Target, an aspartyl protease family protein from Halobacteria (possibly one domain of it): MTGSPIVGLVEEVIVGGERATATVLAKCDTGAKRTSIDAALADDLGLGEGADEVRVRSSNGVEERSVYPFDVELRGRTHAVEASVTDRSAMRYDVILGRDVLRSYLVDSSLERAT

Starting nanobody: QVQLVESGGGLVQAGGSLRLSCAASGSINSFNPMGWYRQAPGKERELVAAIFGAARTNYADSVKGRFTISRDNAKNTVYLQMNSLKPEDTAVYYCNFNEVTIYRGQVTEGDYWGKGTPVTVSS

Backbone model:
């Protein structure tokens, strides 16, 4: 029985959409429920081009958000999640991995990049 | 440089089954689409089934419910299970791998095809 892999605060991931894949650095954020992706990267990958777009309401019901099927490979394991799209052009990382991915891992906050 | 080798084609009676295999040699990313097209004499090549991402699939309407695409990543091999075959399924079946990969703003593209494996469905 293999235990959960250990990941650090930043990990290299392969991500994919309908049109393309990308290899990027992602922040592992145990405080985030849902994985999010930068809007420009989402466009490059073709997120939202198919019929698979899913709309969700915010937790208080005030606004509607789109989430998109989004595939992530982290430490050789593949995850199919529904990612939110945000404008991260001014941020260090285009992808934030949330608990939807991280529940399968042990996150070690003492590791800046576990490579 | 990717090379694709199809196998599993042949002659089968209507209502029968065949399983096609496509083995990829070279470095491939399983998130990029890989799948099957077919071409009957005198017709355009058409998509049959594709698998991409974490195992997302896309099927031609004419084969939904009868054909199943699957993948074994350890073997870099994609399969097409073809059930309830009809004479209309007679064609040469081609494996395709379509690569579009973005790394630090640079795009790598490749469109790779196998030589094809003929399938004949007799009535």
């Amino acid at each position: 029985m293999t235990g959960s892999p250990i990941v650090g605060l930043v990990e290299e991931v392969i991500v994919g959409g309908e049109r393309a894949t990308a290899t990027v650095l992602a922040k592992c954020d145990t405080g985030a429920k849902r994985t999010s992706i930068d809007a420009a990267l989402a466009d490059d990958l073709g997120l939202g081009e198919g019929a698979d777009e899913v709309r969700v309401r915010s937790s208080n019901g005030v606004e509607e958000r789109s989430v998109y099927p989004f595939d992530v490979e982290l430490r050789g394991r593949t995850h199919a999640v529904e990612a939110s799209v945000t404008d991260r052009s001014a941020m260090r990382y285009d992808v934030i991995l949330g608990r939807d991915v991280l529940r399968s891992y042990l996150v070690d906050s003492s590791l800046e990049r576990a490579t | 440089q990717v090379q694709l080798v199809e196998s599993g084609g042949g002659l089968v009676q209507a209502g029968g089954s065949l399983r096609l295999s496509c083995a990829a040699s070279g470095s491939i990313n399983s998130f990029n689409p890989m799948g099957w097209y077919r071409q009957a004499p005198g017709k355009e090549r058409e998509l049959v089934a594709a698998i991409f991402g974490a195992a997302r699939t896309n099927y031609a309407d004419s084969v939904k419910g009868r054909f199943t695409i699957s993948r074994d990543n350890a073997k870099n091999t994609v399969y097409l299970q073809m059930n309830s075959l009809k004479p209309e399924d007679t064609a040469v079946y081609y494996c395709n791998f379509n690569e579009v990969t973005i790394y630090r703003g640079q795009v790598t593209e490749g469109d790779y095809w196998g030589k094809g494996t003929p399938v004949t469905v007799s009535s």

The site lay mainly on target strands and loops spanning Glu12–Leu25 and Pro69–Ala80, a mixture of acidic and nonpolar residues. Numbering was sequential along each chain, not by an antibody scheme. All structures and binding effects were computed, not measured. Each mutant was compared with the parent, the best design up to that point, beginning with a nanobody that had no reliable modelled pose.

N29R/F31V, in CDR1, was disfavored by the calculation. Neither parent nor mutant had a dependable pose, so contacts offered no explanation.

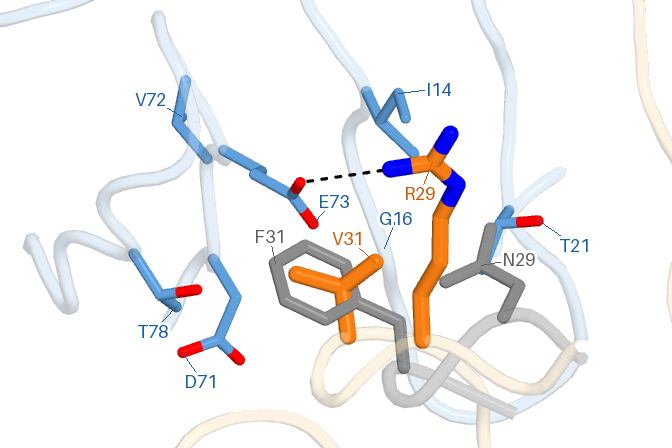
N29R/F31V with target Ile14, Thr21 and Glu73, showing old side chains in gray, new ones in orange and target residues in blue. Only one of the repeated predictions is pictured each time, with dashes for its possible hydrogen bonds; the text follows the consensus of the predictions, so the two can differ.

F52N/R56K, in CDR2, was inferior by the score. It exchanged an aromatic ring for an amide and kept a positive charge, but the binding mode remained undefined.

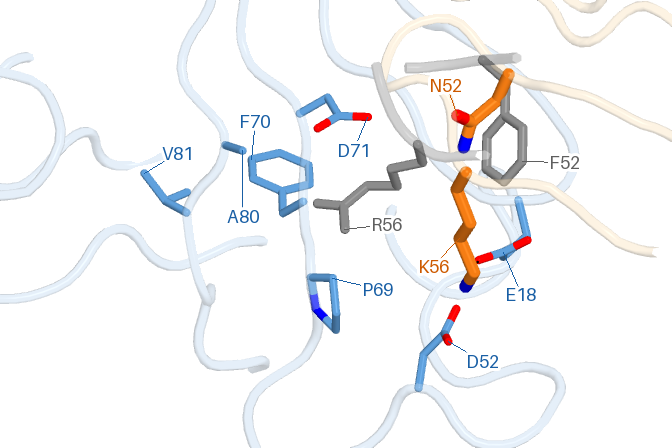
F52N/R56K with target Glu18, Pro69 and Asp71.

R56Y/T101F/Y103H was expected to hurt binding. These aromatic substitutions in CDR2 and CDR3 also left the pose uncertain.

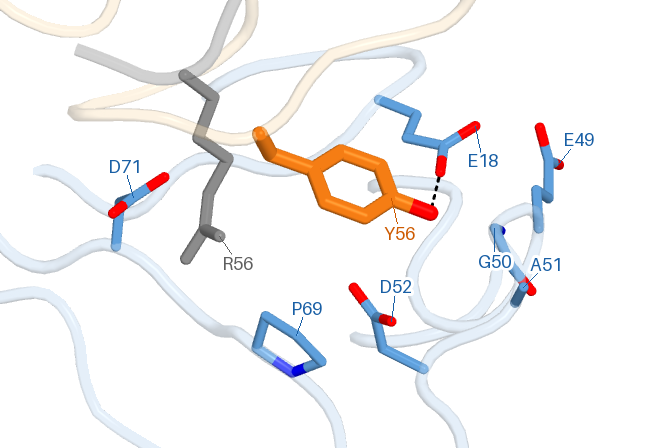
R56Y with target Glu18, Pro69 and Asp71.

N29T/I102G was less likely to bind, by the model. It removed a nonpolar CDR3 side chain, and again there were no trustworthy contacts to interpret.

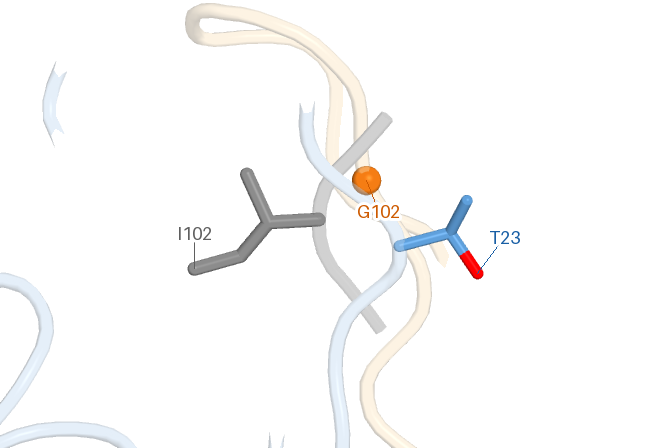
I102G with target Thr23, the old binder overlaid on the new pose.

N29S/N98K/V100I was favored by the calculation and became the parent. A credible pose appeared, with CDR3 Ile100 packing against target Ala20 and forming a backbone hydrogen bond with target Thr21, as in pairing between strands. Binder Ser29 and Lys98 made no persistent contact, although the gain could not be assigned to one substitution.

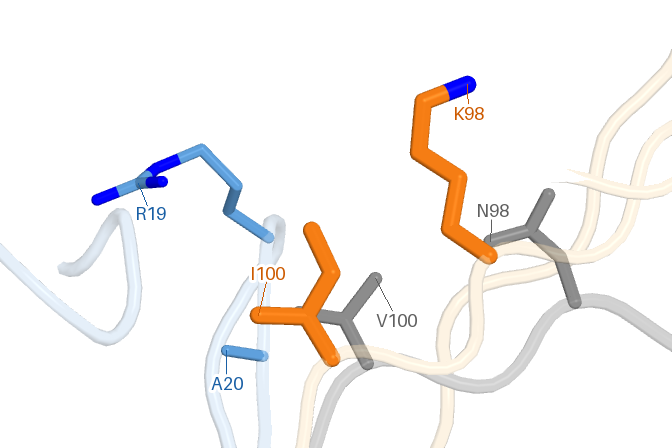
N98K/V100I with target Arg19 and Ala20.

F31V/F52R was inferior by the score and had no reliable pose. Binder Phe31 had covered a patch including target Ile14, Val72 and Thr78, while binder Phe52 had rested on target Gly17 and Glu18. Removing both rings together may have cost too much packing.

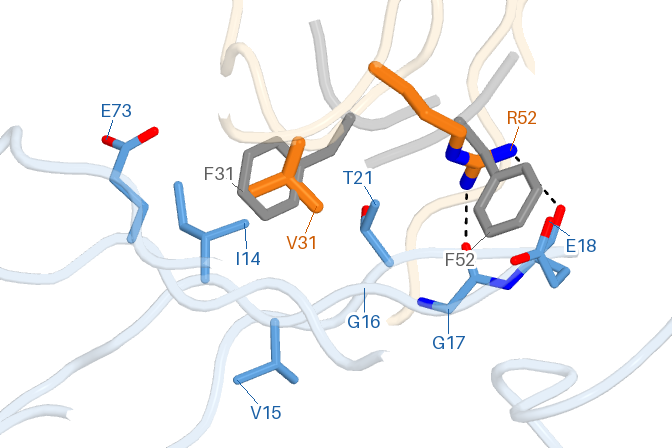
F31V/F52R with target Ile14, Gly17 and Glu18.

F52S/R104P was expected to help and was carried forward. The small binder Ser52 only grazed the target. Binder Pro104 made no steady contact, but replaced an arginine lying near target Arg113, plausibly relieving repulsion. Binder Arg56 gained a salt bridge to target Glu18. Binder Lys98 now packed on target Ala20 in place of Ile100 and bonded to the target Thr21 backbone.

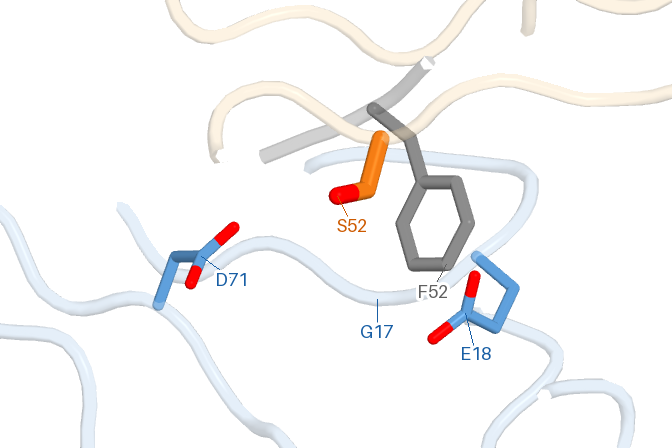
F52S with target Gly17, Glu18 and Asp71.

A54L/N58M was more likely to bind, by the model, and became the parent. CDR2 Leu54 kept the alanine's backbone hydrogen bond to target Asp71 and added packing against that residue, Thr78 and Ala80. Binder Met58 extended the asparagine's contact with target Gly50 to Glu18 and Glu49. Both longer nonpolar side chains probably buried more surface.

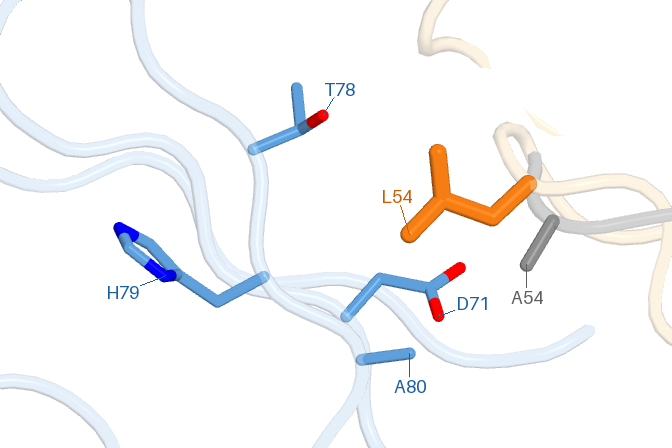
A54L with target Asp71, Thr78, His79 and Ala80.

F31W/S52D/R56E was strongly disfavored by the calculation, and the pose became unreliable. Binder Ser52 had hydrogen-bonded to target Asp71, and binder Arg56 had formed salt bridges with target Glu18 and Asp71. Acids at both positions would be expected to repel those partners, and tryptophan may have crowded the patch under binder residue 31.

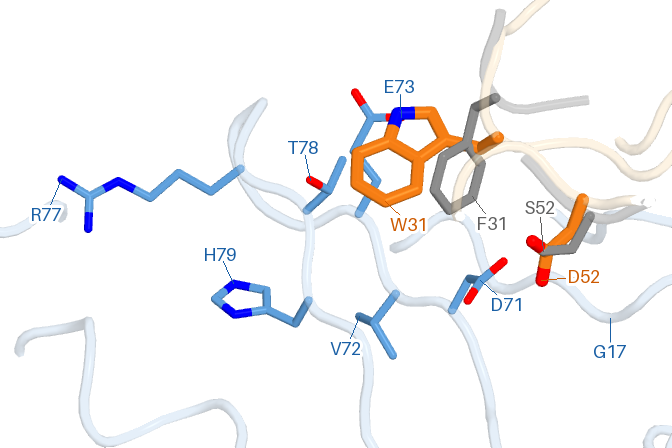
F31W/S52D overlaid on the parent's pose, with target Asp71, Glu73 and Thr78.

F31V/Y103R left the score essentially unchanged and was not retained. Binder Val31 kept the ring's contacts with target Ile14, Asp71, Glu73 and Thr78 but not Thr21 or Val72, while binder Ser29 and Ser30 gained hydrogen bonds to target Glu73. Binder Arg103 traded the tyrosine's hydrogen bond to target Glu12 and packing on Leu25 for a salt bridge to Glu12. Gains and losses apparently balanced.

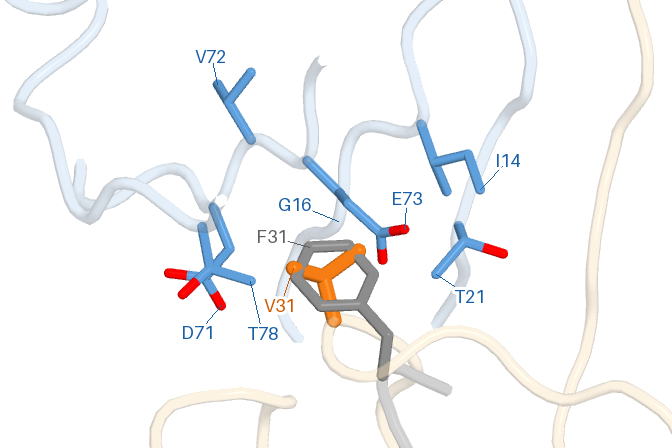
F31V with target Ile14, Asp71, Glu73 and Thr78.

S30R/F31V was superior by the score and was adopted. Binder Ser30 had lacked a stable contact, whereas Arg30 formed a salt bridge and a backbone hydrogen bond with target Glu73, lay against Thr78 and bonded to the Gly76 backbone. Binder Val31 packed as in the preceding mutant, which suggested that the arginine supplied the advantage, perhaps helped by the room valine left.

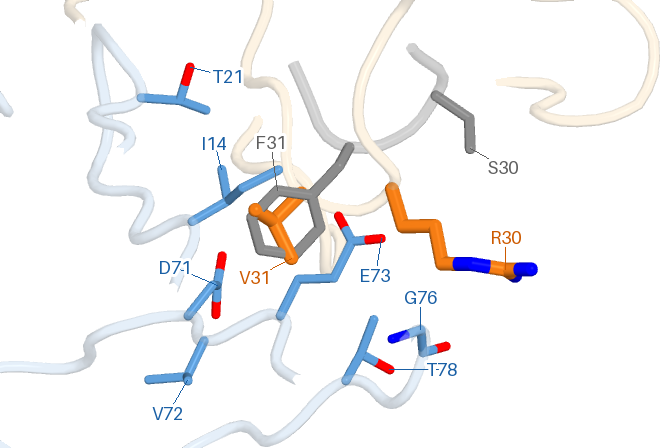
S30R/F31V with target Ile14, Glu73, Gly76 and Thr78.

V31S/Y103F was expected to hurt substantially. Binder Ser31 hydrogen-bonded to target Glu73 but gave up the valine's packing, and binder Arg30 lost its packing and its backbone bond to that glutamate. Binder Phe103 spread over target Glu12 and Thr23–Leu25 without the tyrosine's hydrogen bond. Disruption of the CDR1 contacts seemed the likelier cause, though it was not isolated.

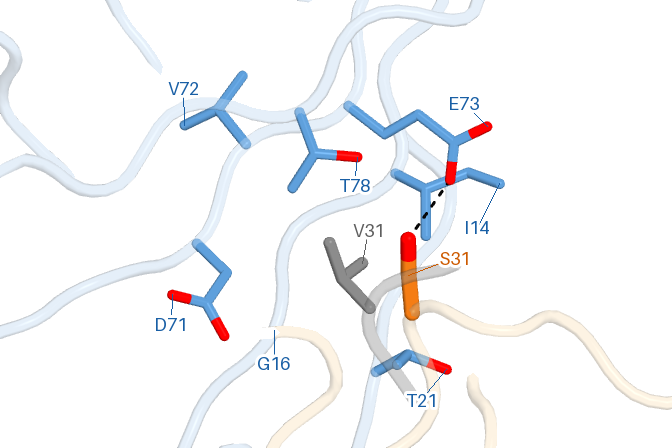
V31S with target Ile14, Asp71, Glu73 and Thr78.

I100Q/I102E was far less likely to bind, by the model, and had no dependable pose. The binder's isoleucines had paired with the target backbone at Thr21 and Thr23 while covering Ala22 and Val24. Polar replacements probably suited these nonpolar neighbors poorly, and lacked the β-branching that favors a strand.

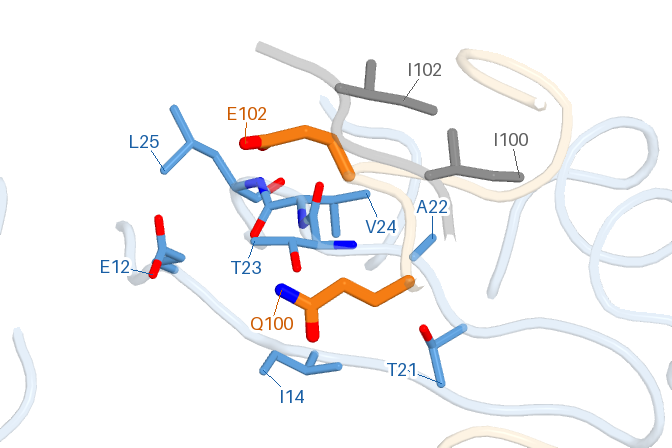
I100Q/I102E overlaid on the parent's pose, with target Thr21, Ala22, Thr23 and Val24.

G53D/E99D/I102F was markedly inferior by the score, with an uncertain pose. Binder Gly53 had sat beside target Asp71, where another acid could be repelled, and phenylalanine may have fitted against target Val24 less well than isoleucine. Binder Glu99 had only brushed target Thr21.

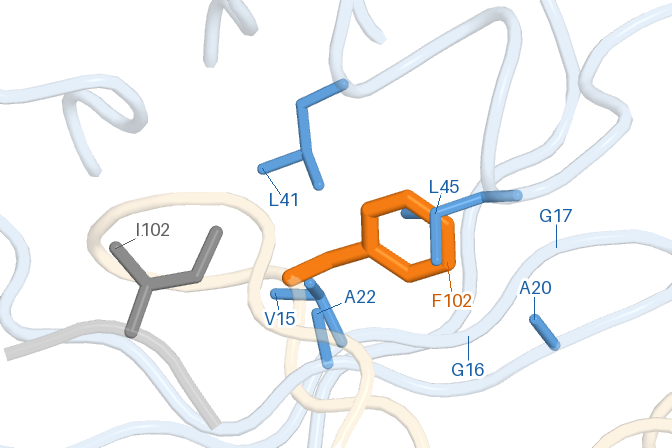
I102F overlaid on the parent's pose, with target Val15, Ala22 and Leu41.

V31H/K98S/T101S was heavily disfavored by the calculation and likewise lost its defined pose. It put a polar ring at the CDR1 packing position and shortened binder Lys98, which had lain against target Ala20; either could have been responsible. Binder Thr101 had made only marginal contact with target Thr23.

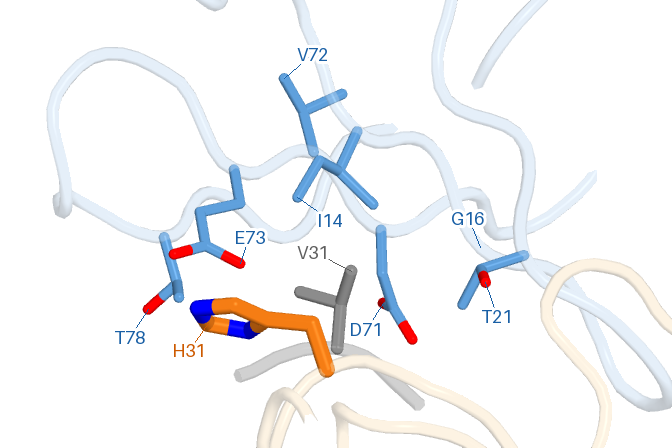
V31H overlaid on the parent's pose, with target Ile14, Asp71 and Thr78.

R30T/K98V was much less likely to bind, by the model. Binder Val98 preserved the lysine's packing on target Ala20 and backbone bond to Thr21. Binder Thr30, however, replaced the arginine's network with a hydrogen bond to target Thr78, and binder Leu54 lost its bond to target Asp71. The contacts pointed mainly to loss of the arginine.

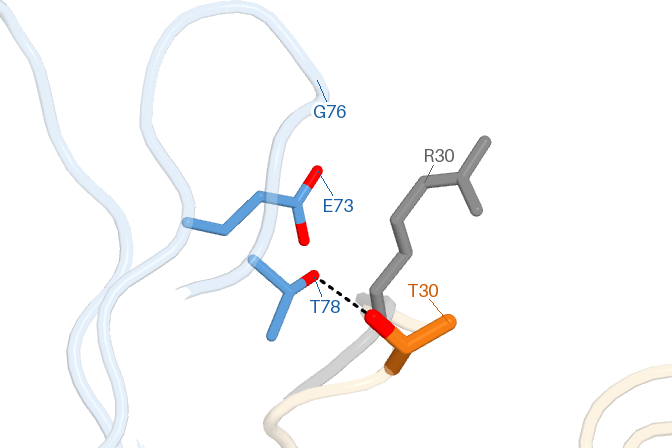
R30T with target Glu73, Gly76 and Thr78.

N32Y/Y103R was favored by the calculation and became the parent. Binder Tyr32, like the asparagine, scarcely touched target Thr21, and binder Arg103 lost the tyrosine's contacts with target Glu12 and Leu25 without forming steady new ones. These changes did not explain the gain, although binder Arg30, Pro33 and Ala50 added packing on target Gly76, Thr21 and Glu18, respectively.

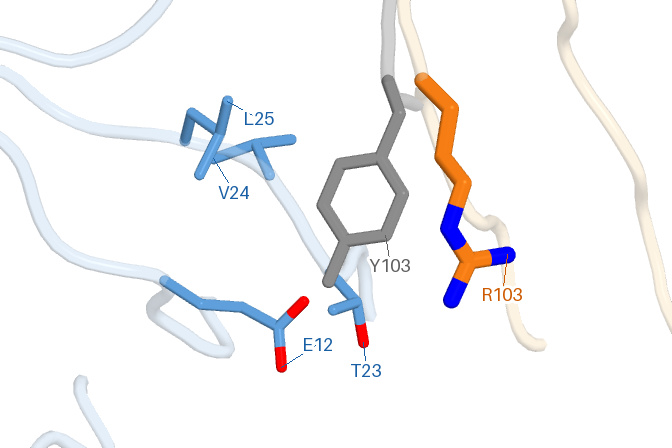
Y103R with target Glu12, Thr23, Val24 and Leu25.

S29N/M58N/Q106G was expected to help and was retained. Binder Asn29 kept the serine's contact with target Ile14 and added a hydrogen bond to Thr21. Binder Asn58 touched target Gly50 instead of Glu18 and Glu49, and binder residue 106 had no lasting contact before or after. The salt bridge from binder Arg30 to target Glu73 re-formed, and binder Pro104 packed on target Leu25. The added polar contacts may have outweighed some lost packing around target Glu18.

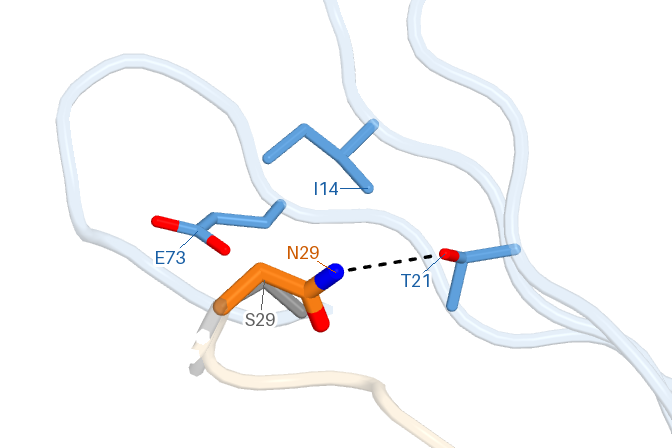
S29N with target Ile14, Thr21 and Glu73.

This mutant was the best design overall, with a confidently modelled interface and a predicted large improvement over the start. Positions 29 and 58 had reverted, leaving S30R/F31V/N32Y/F52S/A54L/N98K/V100I/Y103R/R104P/Q106G.

Final nanobody: QVQLVESGGGLVQAGGSLRLSCAASGSINRVYPMGWYRQAPGKERELVAAISGLARTNYADSVKGRFTISRDNAKNTVYLQMNSLKPEDTAVYYCNFKEITIRPGGVTEGDYWGKGTPVTVSS

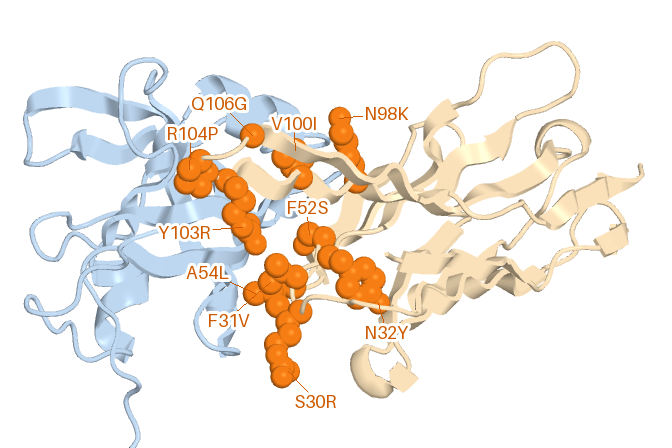
The final complex, with the target in pale blue, the binder in pale orange and side chains differing from the start as orange spheres.

The predictions favored a binder that paired CDR3 with the target backbone at Arg19–Thr23, with Lys98, Ile100 and Ile102 covering target Ala20, Ala22 and Val24. In CDR1 they favored Arg30 against target Glu73, beside a compact nonpolar Val31 on target Ile14 and Thr78. In CDR2 they favored small Ser52 and Gly53 hydrogen-bonding to target Asp71, Leu54 over target Thr78–Ala80, and Arg56 bridging target Glu18 and Asp71. Binder Arg103 reached target Glu12 in the final model, but inconsistently across mutants. Disfavored designs carried acids facing target Glu18 or Asp71, polar or very bulky residues at binder position 31, replacements for the CDR3 isoleucines, or a short side chain in place of Arg30; positive charge near target Arg113 also appeared best avoided. Because substitutions were always made in combination, these preferences remained inferences.